# Residue replacements in a minibinder against a 5-hydroxyisourate hydrolase-like protein

The starting design is an 81-residue minibinder against 5-hydroxyisourate hydrolase-like isoform X2 from Acipenseroidei.

Target sequence, possibly a single domain: MTLETMTQVHRSPLTTHVLNTARGAPAANLALSLYRLEGPPNLQEWRPLTCGVTNSDGRCPDLVSPETFTAGMYKMRFETGDYWNKLGETSFYPYVEIAFNIIDPSQKYHIPLLLSQFSYSTYRGS

Starting design: QDLDINLADAGREARRAIDEITRRVAAADEPLEFILRFRDARGRVKMVVFHVAAPHPGGAPAIEREAERAFPTLLRIVRAQ

In silico complex, binder last:
Amino acid sequence: MTLETMTQVHRSPLTTHVLNTARGAPAANLALSLYRLEGPPNLQEWRPLTCGVTNSDGRCPDLVSPETFTAGMYKMRFETGDYWNKLGETSFYPYVEIAFNIIDPSQKYHIPLLLSQFSYSTYRGS
Amino acid sequence: QDLDINLADAGREARRAIDEITRRVAAADEPLEFILRFRDARGRVKMVVFHVAAPHPGGAPAIEREAERAFPTLLRIVRAQ
């Protein structure tokens, strides 16, 4: 029996990391939802797949499983307005959505979000 | 809005980019989207999208502070890719 079989392996091919650049800290307790675009070409809708809350490190483990992660268009919705409201502040952005295409679901994908009250950024790739 | 940032001289390049972002956002009357193109020594380009509100309620000083606070983490992210 190997160490790998004794520990829970983080299996999500899709990850995120939310950082509060105004405070220089992870954005903890931030609600987010993952969607996949589904349906016939003329009636496509965003189907909710997962919802979660960022932990104390600003991460949300286990967004999807490899077995259900397929090619397609996805979006992640971050409830940034609620996040700032709970901190007693207001944000220009009531929420942030990042849409992205998955061509090869066997790869790993990381969607970071850096945020402040009046700005946000994410990695787009190369 | 496209800005190129050469990682070989990251400190100076980041300062220049921050100053340019500040100037453009301070002059804007609607939100801006910057595509930041970080170029490494091998010529590979990593792209980050930076969204910022405009008109910015805190003006140029606040814009500069927000960009200054974001860039160290942006540099770390693109270098890790």

The binder's third strand pairs through backbone hydrogen bonds with the target strand around Tyr120 to Gly125. Its second helix covers target Leu114 and Tyr123 and hydrogen bonds to Ser116 and Ser119, while its loops meet target Phe92 and Phe118. All structures and binding effects here are computed predictions, not laboratory measurements.

## Design 1: K46W

K46W replaces a third-strand lysine that rests against target Tyr123. If the binder takes on this replacement, its engagement is predicted to be impaired. Tryptophan only grazes target Gly125 and Ser126, so its bulk apparently finds little to cover.

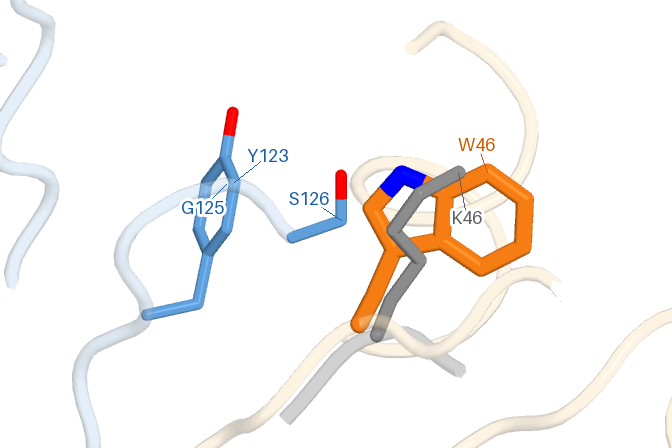
K46W beside target Tyr123, Gly125 and Ser126, with the old side chain gray, the new one orange and target residues blue. Here and below, any dashes link polar atoms that lie close in one sampled model; the text follows the consensus of the predictions, so the two can differ.

## Design 2: E66S

E66S shortens the helix glutamate that hydrogen bonds to target Ser116 and Ser119. Carrying it, the design is expected to be a far weaker binder than the running best. The new serine cannot be placed reliably, so lost reach is only a tentative explanation.

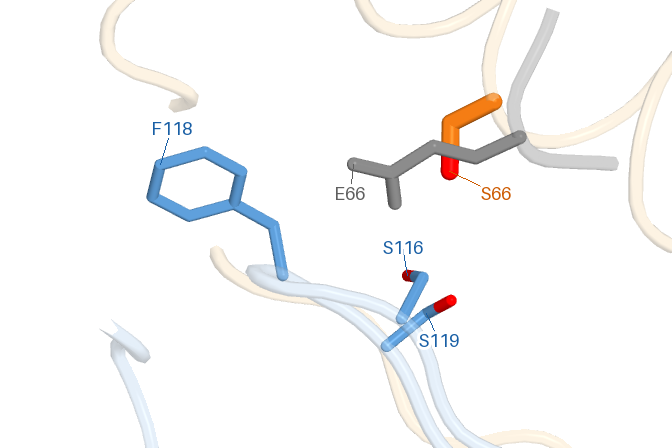
E66S with target Ser116, Phe118 and Ser119.

## Design 3: A70L

A70L enlarges a helix alanine that scarcely reaches target Thr21 and Leu114. So modified, the binder is predicted to bind more readily. Leucine settles against Leu114, probably burying more nonpolar surface, although binder Met47 loses its backbone bonds to the target. This becomes the running best.

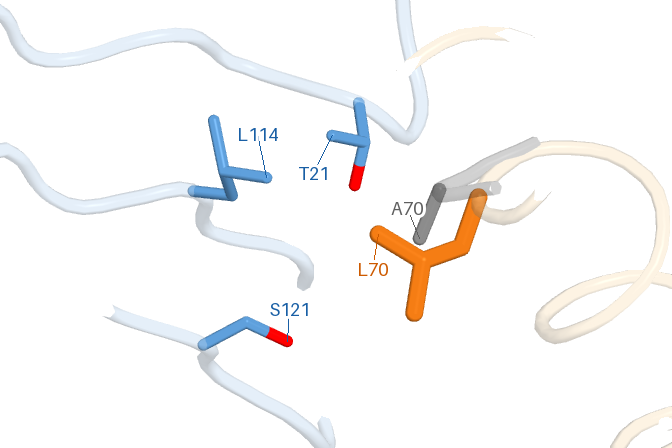
A70L with target Thr21, Leu114 and Ser121.

## Design 4: A53M

A53M alters a strand alanine that touches target Phe92 and Phe118 and pairs with the latter's backbone. Compared with the running best, it produces much looser predicted binding. Methionine keeps those contacts, while binder His51 loses a hydrogen bond to target Tyr120. The contacts alone do not explain so large a drop.

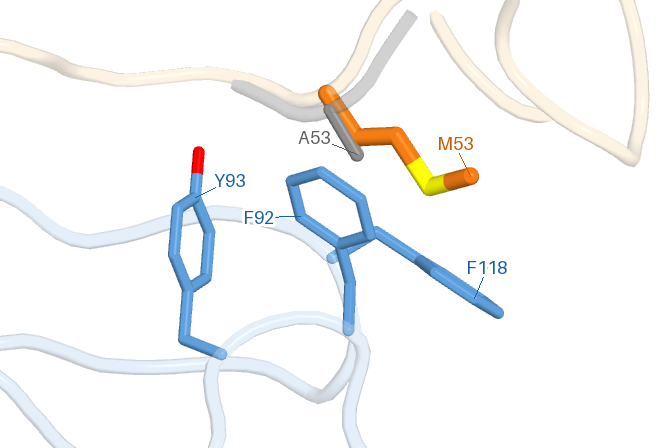
A53M with target Phe92, Tyr93 and Phe118.

## Design 5: P31V and I77W

P31V changes a loop proline lying on target Phe92, and I77W a helix isoleucine lying on target Leu114 and Tyr123. This variant is modelled as a far worse binder than the running best. Valine retains Phe92, and tryptophan additionally reaches target Pro112, Leu113 and Thr122. Crowding or a loosened loop could be responsible, but the replacements cannot be separated.

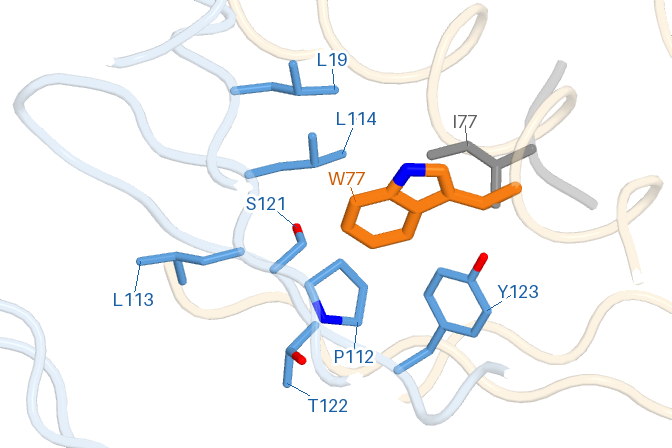
I77W with target residues including Pro112, Leu114 and Tyr123.

## Design 6: E66Q and R69Y

E66Q and R69Y replace helix residues that hydrogen bond, respectively, to target Ser116 and Ser119 and to the target Ala22 backbone. With both, engagement is predicted to be severely impaired. Glutamine keeps only the Ser119 bond, tyrosine merely brushes target Thr21, and binder Leu70 leaves target Leu114. The helix may sit less snugly.

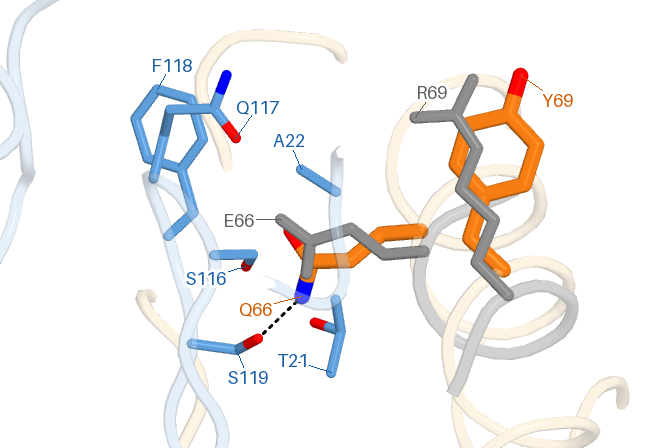
E66Q and R69Y with target residues including Thr21, Ala22, Ser116 and Ser119.

## Design 7: E66D and I77F

E66D shortens the glutamate bonded to target Ser116 and Ser119, while I77F enlarges the isoleucine on target Leu114 and Tyr123. Carrying both, the design is expected to bind much like the running best. Aspartate loses the serine bonds, whereas phenylalanine adds target Leu19 to the existing packing. Gain may offset loss, and neither replacement is kept.

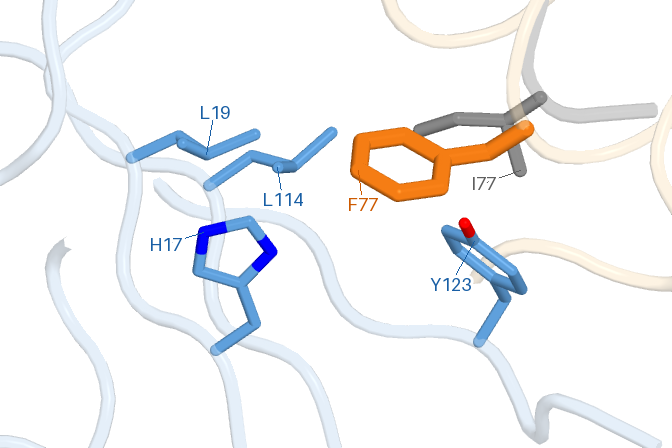
I77F with target His17, Leu19, Leu114 and Tyr123.

## Design 8: F50H

F50H replaces a strand phenylalanine resting on target Ser119. The binder now binds more readily in the prediction. Histidine hydrogen bonds to target Ser121, suggesting that a polar ring suits this serine-lined surface. Binder Glu66 meanwhile trades its Ser119 bond for packing against target Ser116 and Phe118. F50H joins A70L in the running best.

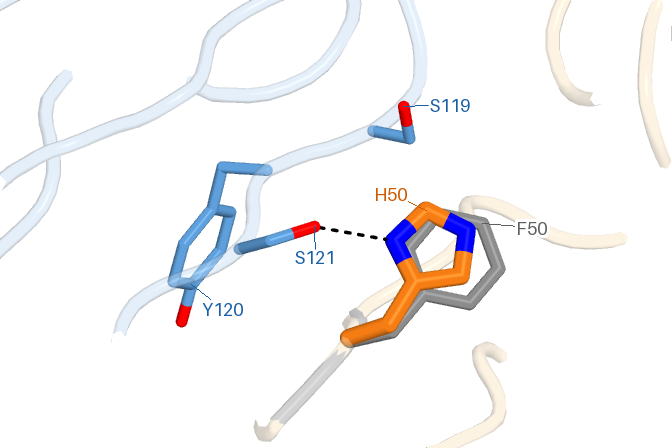
F50H with target Ser119, Tyr120 and Ser121.

## Design 9: V49A

V49A trims a strand valine whose backbone pairs with target Thr122. Compared with the running best, it produces roughly equivalent predicted binding. Alanine keeps the pairing, which presumably needs little from the side chain. Valine stays.

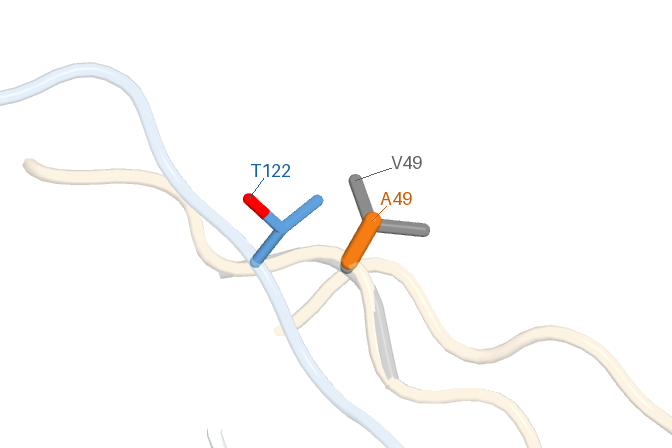
V49A with target Thr122.

## Design 10: E66Q

E66Q removes the charge from the glutamate, which now bonds to target Ser116 and touches Phe118. This variant is modelled as about as good a binder as the running best. Glutamine preserves both interactions, suggesting that hydrogen bonding at this length matters more than charge. Glutamate is retained.

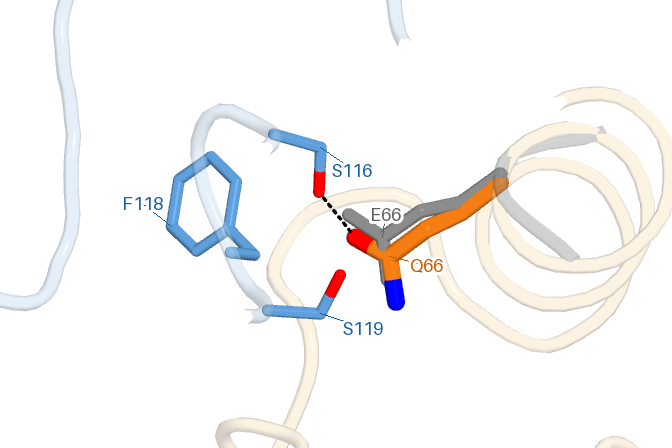
E66Q with target Ser116, Phe118 and Ser119.

## Design 11: E66Y

E66Y puts an aromatic ring where glutamate meets target Ser116 and Phe118. If the binder takes it on, engagement is expected to be greatly impaired. Tyrosine only skims target Ser119, and its rigid ring probably cannot place the hydroxyl to recover the Ser116 bond.

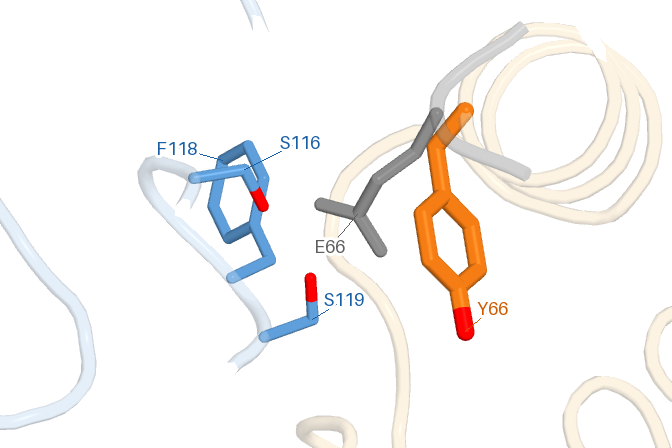
E66Y with target Ser116, Phe118 and Ser119.

## Design 12: K46G

K46G removes a strand side chain that by now has no persistent target contact. Carrying it, the binder is predicted to differ little from the running best. Glycine grazes target Tyr123 and Gly125, and binder Met47 regains backbone bonds to target Arg124 and Gly125, but binder Glu66 loses target Phe118. The lysine seems dispensable, though it remains.

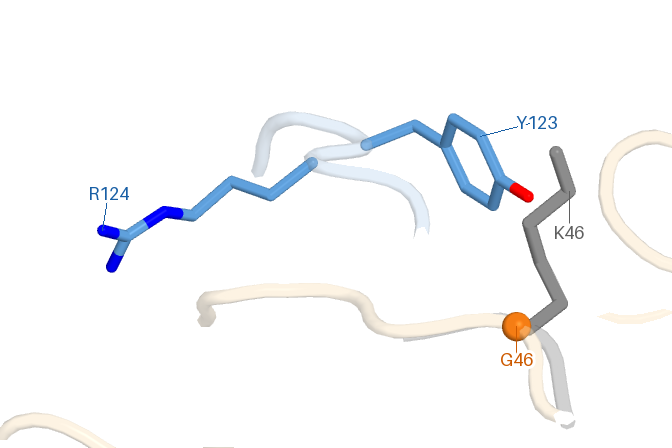
K46G with target Tyr123 and Arg124.

## Design 13: R69L and L74V

R69L replaces the helix arginine bonded to the target Ala22 backbone, and L74V shortens a leucine in faint contact with target Leu114. The binder is expected to bind about as before. Leucine lies against Ala22 without the bond, and valine's contact stays faint, so the arginine's bond appears nonessential. Neither is carried forward.

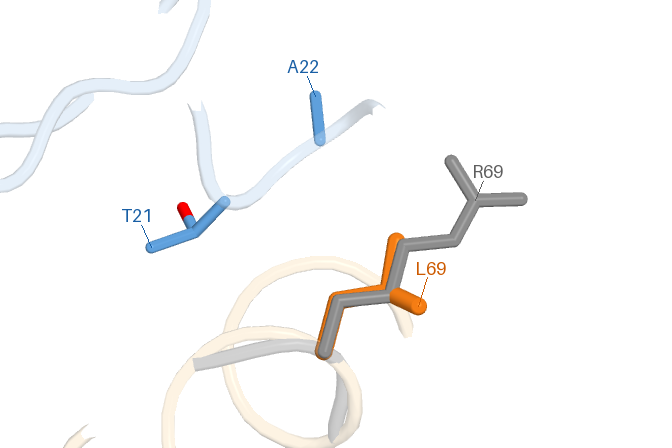
R69L with target Thr21 and Ala22.

## Design 14: V48T and V52Q

V48T and V52Q replace strand valines, the first brushing target Ser121 to Tyr123, the second resting on target Ser119. Compared with the running best, they produce tighter predicted binding.

The backbone of binder Thr48 now pairs with target Arg124, and that of binder Gln52 with target Tyr120, against which it also packs. Binder Val49 and His51 lose their former pairings, while binder Val45 and Lys46 gain bonds to target Ser126. The strand has shifted register, meaning that its partners have moved along by one residue. The polar side chains may favor this alignment, though neither can be credited alone. Both enter the running best.

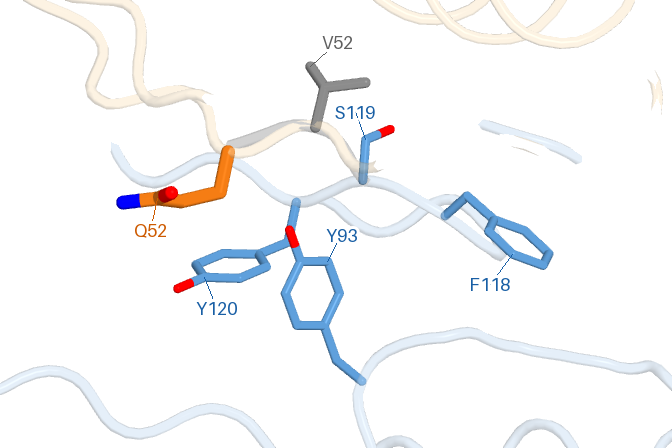
V52Q with target Tyr93, Phe118, Ser119 and Tyr120.

## Design 15: V49N and A53H

V49N changes a valine now lying on target Tyr123, and A53H an alanine that only skims target Tyr93, Phe118 and Ser119. This variant is modelled as about equal to the running best. Asparagine keeps Tyr123 and bonds to target Ser121, while histidine meets Ser119. The cost of stripping water from polar groups may cancel these gains. Neither is kept.

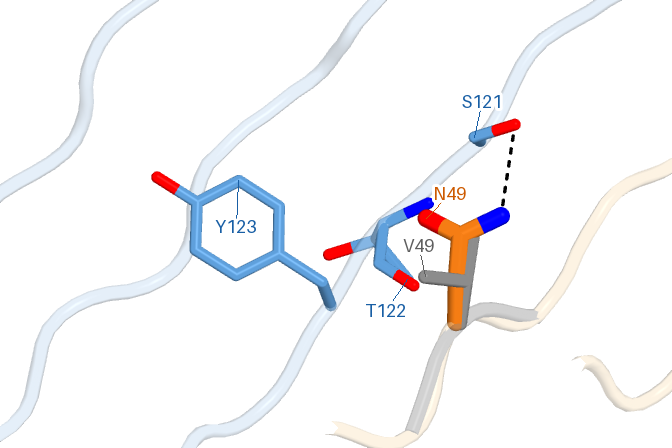
V49N with target Ser121, Thr122 and Tyr123.

## Design 16: Q52P and E66M

Q52P replaces the glutamine paired with target Tyr120. E66M replaces the glutamate, now bonded to target Ser119 and the backbone from Gln117 to Ser119. With both, engagement is predicted to be severely impaired. Proline retains the Tyr120 contacts, but methionine hardly reaches target Ser116. The lost polar network is a plausible cause, although proline may also strain the strand.

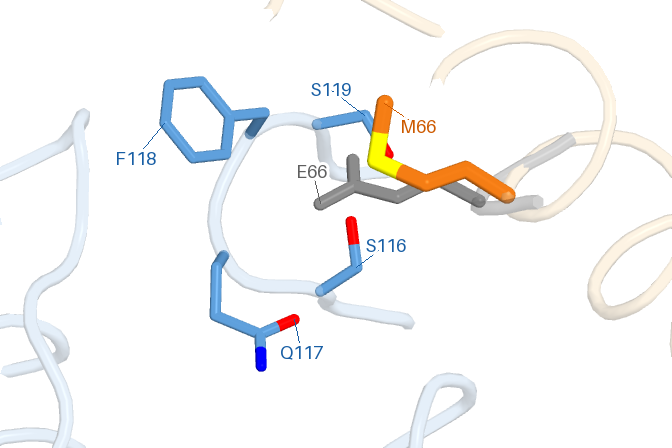
E66M with target Ser116, Gln117, Phe118 and Ser119.

## The overall best and what the target wants

Design 14, carrying V48T, F50H, V52Q and A70L, is the overall best. It is predicted to bind far better than the start, with a confidently modelled interface.

Final sequence: QDLDINLADAGREARRAIDEITRRVAAADEPLEFILRFRDARGRVKMTVHHQAAPHPGGAPAIEREAERLFPTLLRIVRAQ

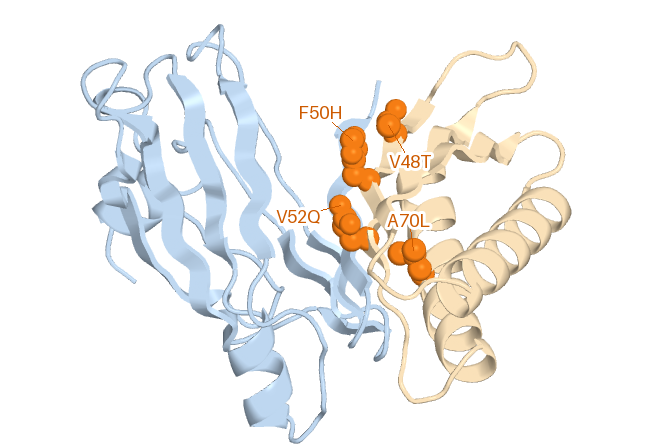
The final complex, with the target pale blue, the binder pale orange and side chains differing from the start as orange spheres.

The predictions favor a binder strand paired along target Tyr120 to Ser126, with histidine at binder position 50 and threonine and glutamine together at 48 and 52. On the helix, they favor nonpolar cover for target Leu114 and Tyr123, from leucine at 70 and isoleucine at 77. At 66 they favor a long hydrogen-bonding side chain, with glutamine matching glutamate before the strand shift. Binder positions 49, 69 and 74 appear more forgiving.

They disfavor serine or tyrosine at 66, tryptophan at 46 and, in the original register, methionine at 53. They also disfavor the pairs P31V with I77W, E66Q with R69Y, and Q52P with E66M.